Designing a minibinder against DsrE

The target is the bacterial sulfur reduction protein DsrE.

Target sequence: MNPQVLFIIEGDPRASAKPAEAVRIAAGVGTWKKTDISVYLRDAGVLALSEYADEFVDEDNYTRYFPIVGGFGRPIYVQKDAALLKEVGDSPLKFEEIDDAQLAVLCAQSKYVLRF

Starting binder sequence: MSEESKRELLRKLRERYGKLGELFFDVIAEAAKEMPKDPEERREFERRFRAGLEELIRGDEELIDEVLRKMRE

In silico complex, binder last:
């Protein structure tokens, strides 16, 4: 059974390289098919879903790697009722809103919980 | 990969990347189990694995070389 890895992205992709780094690492680790990758976005991290990434630090990480993460067979998870979700436009990524109780279940199931 | 190589590699990855280094080690150790025995297949495996390591361990060619060396031990 593959260990589960949860990437929690809360940094603002317009101000920090951390969200881009998380996307790159999630894609790289998940491509080896020896881990089950989940990505969860909250606060300013929700903006990583935006179809327009012109202002993001390390923008190419999103165009290169986020589609790979989206292809792992799980939706991207997003903070329920995130205020910035209406700012992301028609995101090309499939995502699912989850509440704090559902997030707690994901954390409990994960061998690694990594914050960016 | 020998037990000594596992311990040494885990220690170095933790020093460099903390908890993320433990994740990298788990992935590397699992990949090492799939190392082909045929020399030509092994060279292709190592080439592809190196490319993946370069995405994870960005800019640290010496560590990448050490990972590949340890995987063979």

Every structure and outcome here is computed, and none comes from a measurement.

1. Q: What does the charge reversal D26K do in the binder's second helix? A: Predicted affinity decreases. D26 forms a salt bridge with target K111 and both hydrogen-bonds to and rests against target Y112. Lysine touches only target P3, and binder E22 also loses its hold on Y112. A positive charge probably fits poorly beside K111, and the starting design remains the running best.

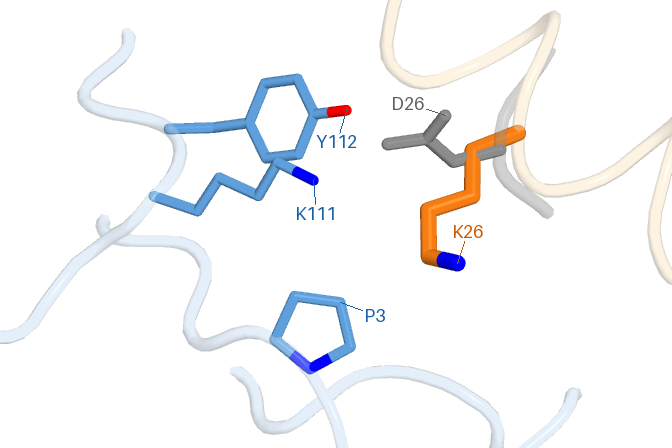
D26K, with the old side chain in gray, the new one in orange and target P3, K111 and Y112 in blue. Throughout, dashed lines are the polar contacts of just the one model drawn; the description keeps to bonds found in a majority of the models.

2. Q: How does V27I, one position along, compare? A: Predicted affinity is about the same. Isoleucine keeps valine's contact with target W32 and also reaches target V29. There seems to be room for the extra carbon but little reward, so valine stays.

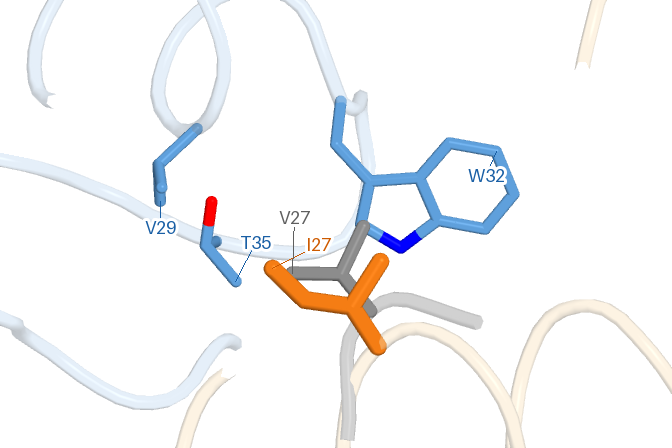
V27I beside target V29, W32 and T35.

3. Q: What follows from L53A in the binder's third helix? A: This design underperforms in silico and is dropped. Neither residue touches the target consistently here, so direct contacts do not explain the result. Binder E55 stops leaning on target Y65, suggesting that leucine may help position the helix.

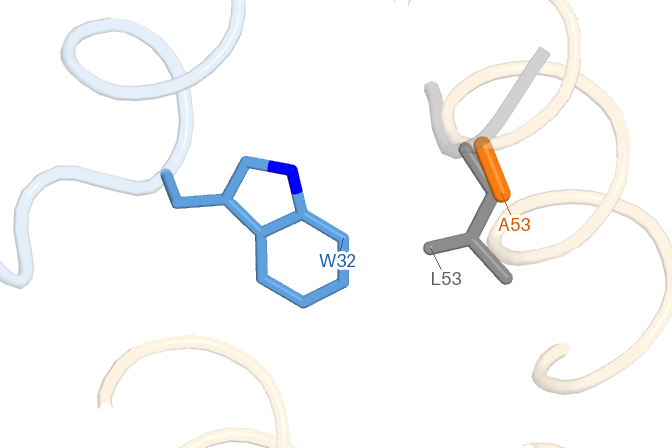
L53A shown with target W32.

4. Q: What happens when L20Y puts an aromatic ring in the second helix? A: Predicted affinity is lower. Leucine touches target I25, while tyrosine extends to target L114 and F116 as well. However, binder K19, E22 and D26 all lose packing against target Y112, so the ring may make room for itself at their expense.

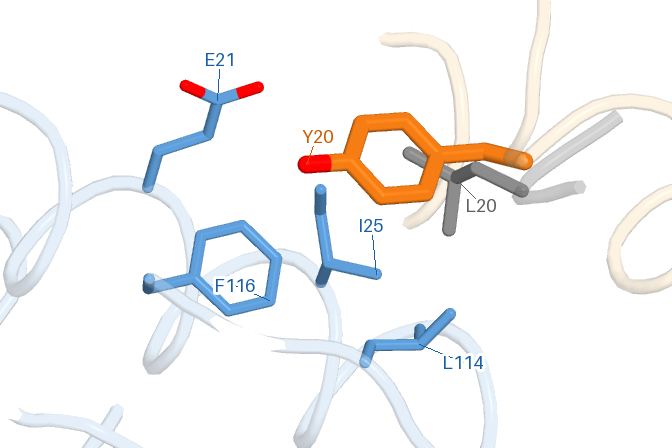
L20Y among target E21, I25, L114 and F116.

5. Q: And a small side chain there, L20A? A: It is expected to reduce affinity sharply. Alanine gives up target I25 and only grazes target L114. With both larger and smaller replacements falling behind, the site appears to suit a medium-sized hydrophobic residue, and leucine is kept.

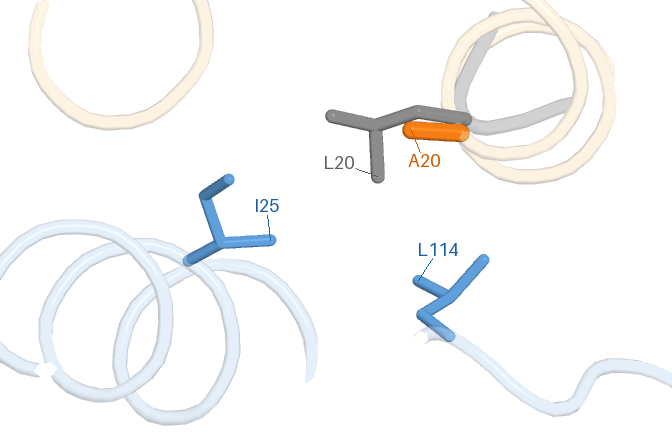
L20A with target I25 and L114.

6. Q: Does R58M, in a binder loop, make a difference? A: Predicted affinity hardly moves. Arginine lies against target R24, bringing like charges together. Methionine keeps the contact without the charge, which suggests that the repulsion costs little. The starting design is still the running best.

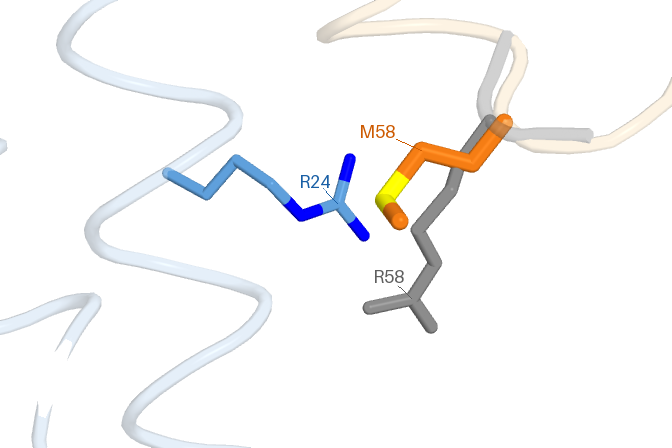
R58M next to target R24.

7. Q: What is the effect of E34D, which shortens an acidic side chain in the second helix? A: Predicted affinity increases, making this the running best. Both acids form a salt bridge with target K34, while binder L56 loses contact with target I25. The shorter aspartate may hold the bridge with less flexibility, but the contacts alone do not explain the gain.

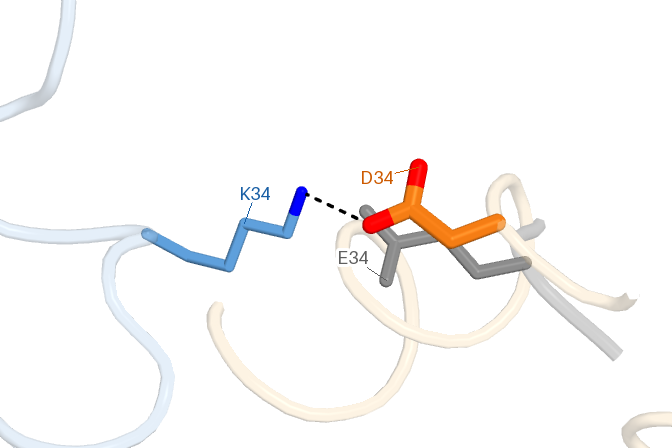
Binder substitution E34D beside target K34.

8. Q: With E34D carried forward, how does R58K fare? A: It performs about as well in silico as the running best. Arginine places its positive charge near target R24, and lysine, also positive, only brushes that residue. The shape of the side chain seems unimportant, and arginine stays.

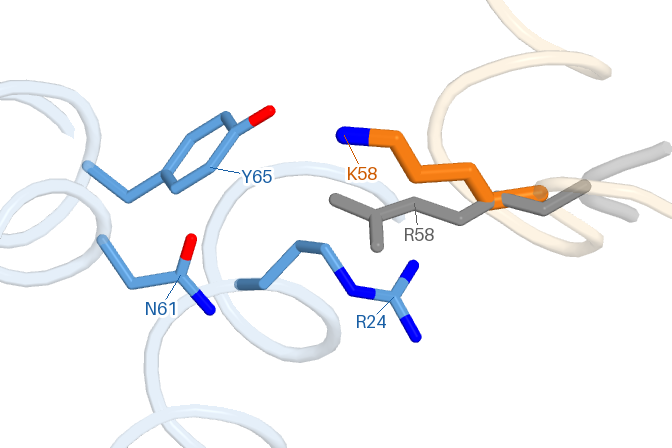
R58K with target R24, N61 and Y65.

9. Q: What comes of removing a charge from the second helix with E30Q? A: Predicted affinity is essentially unchanged, and the substitution is not kept. Glutamine rests against target K34 just as glutamate does, so this contact apparently does not depend on a negative charge.

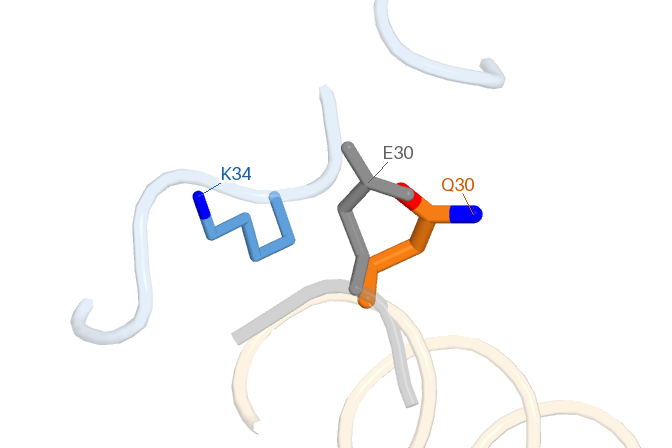
E30Q alongside target K34.

10. Q: What if R58E reverses the charge in the loop? A: Predicted affinity stays level. Glutamate replaces the like-charge pairing with a salt bridge to target R24, yet earns no place in the running best. One possible reason is that water competes for these charged groups, leaving little net benefit from pairing them.

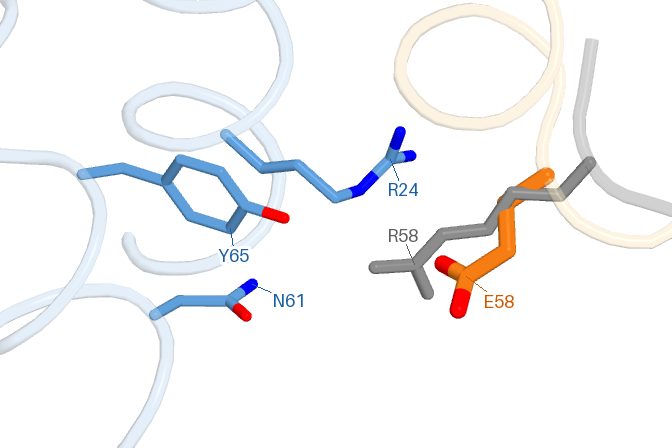
R58E with target R24, N61 and Y65.

11. Q: How does the second helix respond to L23Y? A: Predicted affinity is far lower. Leucine nestles among target V5, V29 and Y112. Tyrosine keeps these, adds target F7, T35 and L114, and hydrogen-bonds to T35. Meanwhile, binder K19 and E22 lose their contacts with Y112, including a backbone hydrogen bond. The added contacts probably reflect crowding of a site that leucine already fills.

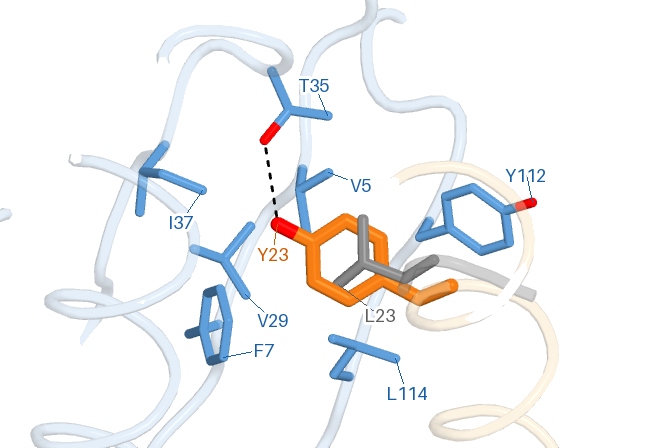
L23Y amid target V5, F7, V29, T35, Y112 and L114.

12. Q: What does lengthening an acid with D26E do? A: No clear change in affinity is expected. Glutamate retains the salt bridge to target K111 and the hydrogen bond to target Y112, though it and binder E22 lose packing against that ring. Set beside D26K, this suggests that the polar bonds matter most here. Aspartate stays.

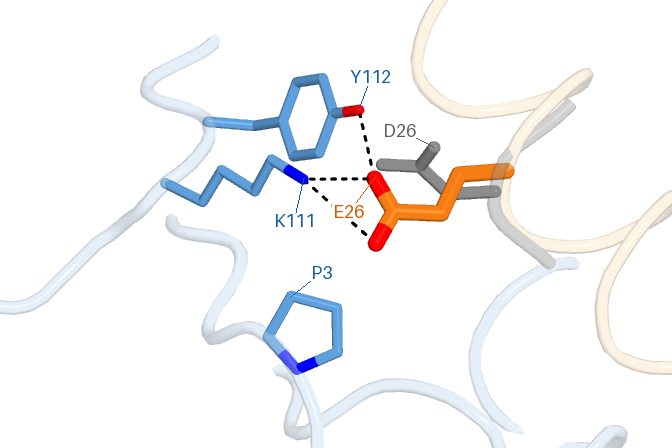
D26E near target P3, K111 and Y112.

13. Q: Where does L23W leave the design? A: It underperforms badly in silico. Leucine sits against target V5, V29 and Y112, but the tryptophan design has no reliably predicted bound arrangement, so its contacts cannot be read. Excess bulk is a plausible cause, as with tyrosine, and leucine is retained.

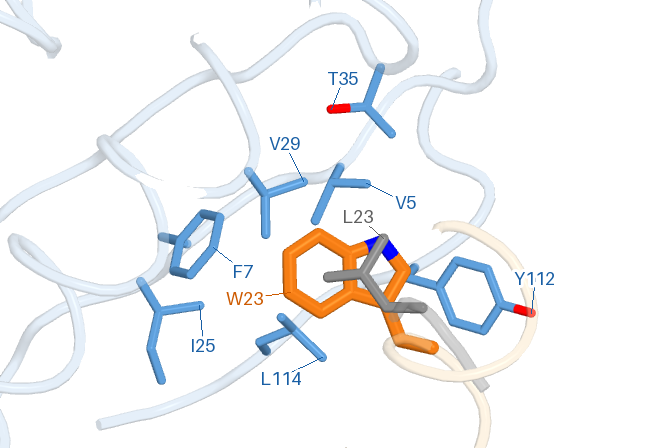
L23W with target V5, F7, I25, V29, T35, Y112 and L114.

14. Q: What about tryptophan one helical turn along, V27W? A: Predicted affinity decreases steeply, so valine stays. Like isoleucine, tryptophan touches target V29 as well as W32. Its neighbours rearrange, however: binder F24 loses V29, and binder L53 and L56 lose the contacts with W32 that they make in the running best. New contacts from binder F45 to W32 and from L56 to target I25 apparently cannot offset the disruption from so large a ring.

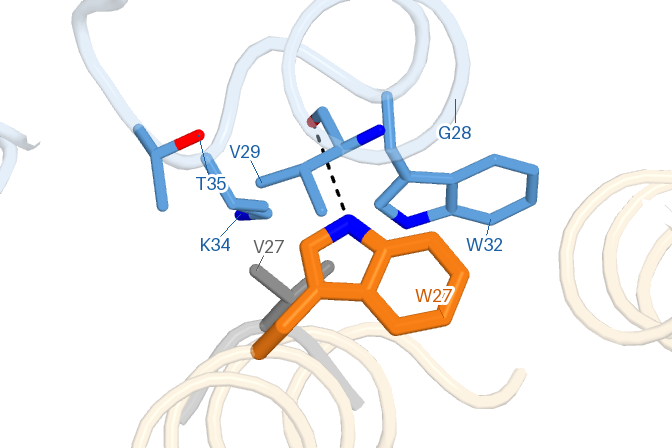
V27W among target G28, V29, W32, K34 and T35.

15. Q: What results when F24Y adds a hydroxyl in the second helix? A: The design outperforms the running best in silico and replaces it. Phenylalanine touches target I25 and V29, whereas tyrosine keeps only V29. No new hydrogen bond to the target appears, so the contacts leave this gain unexplained.

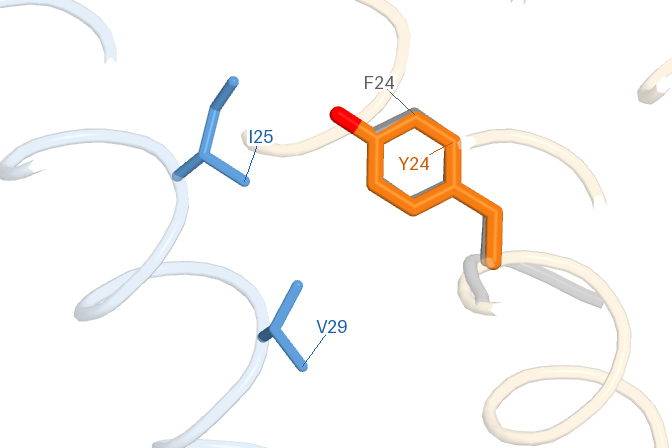
F24Y beside target I25 and V29.

16. Q: On top of F24Y+E34D, what does A31V do in the same helix? A: It is expected to enhance affinity and is kept. Alanine touches target W32, and valine reaches target K34 too. Binder R48 now meets W32 as binder L53 and L56 leave it, and L56 regains target I25. The branched side chain probably fills space that alanine leaves open.

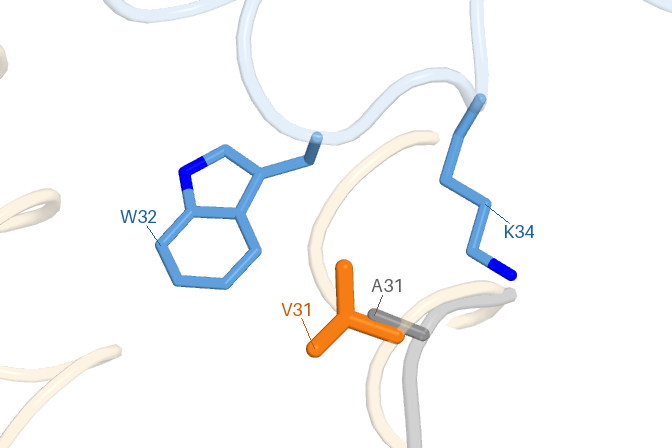
A31V against target W32 and K34.

The best design overall is F24Y+A31V+E34D. Its predicted affinity is far higher than that of the starting design, and its interface is modelled with confidence.

Final binder sequence: MSEESKRELLRKLRERYGKLGELYFDVIAEVAKDMPKDPEERREFERRFRAGLEELIRGDEELIDEVLRKMRE

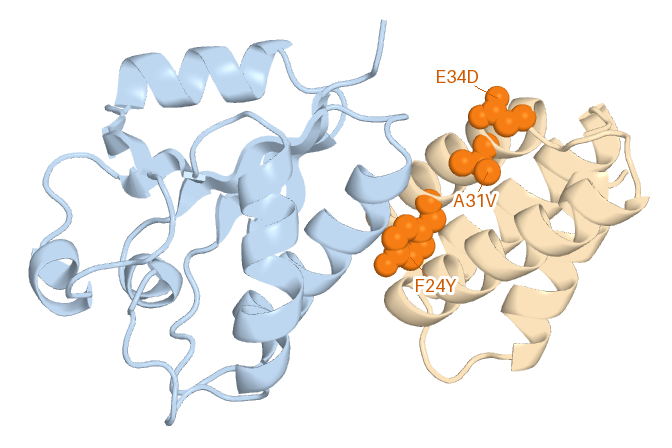
The final complex, with the target in pale blue, the binder in pale orange and the substituted side chains as orange spheres.

Against DsrE, the predictions favor a binder helix that lays moderately sized hydrophobic side chains across target V5, I25, V29, W32 and Y112. In the binder, that means leucine at 20 and 23, valine or isoleucine at 27, and valine over alanine at 31, with tyrosine preferred to phenylalanine at 24. Acids flank this patch: aspartate or glutamate at binder position 26 pairs with target K111 and Y112, and aspartate at 34 pairs with target K34. In the third helix, binder R48, F49, E55 and L56 complete the modelled interface, though none is varied here.

The predictions disfavor aromatic rings at binder positions 20, 23 and 27, alanine at 20 or 53, and lysine at 26, while charge at 30 and 58 makes little difference. Above all, they favor side chains that fit without displacing their neighbours from target Y112 and W32.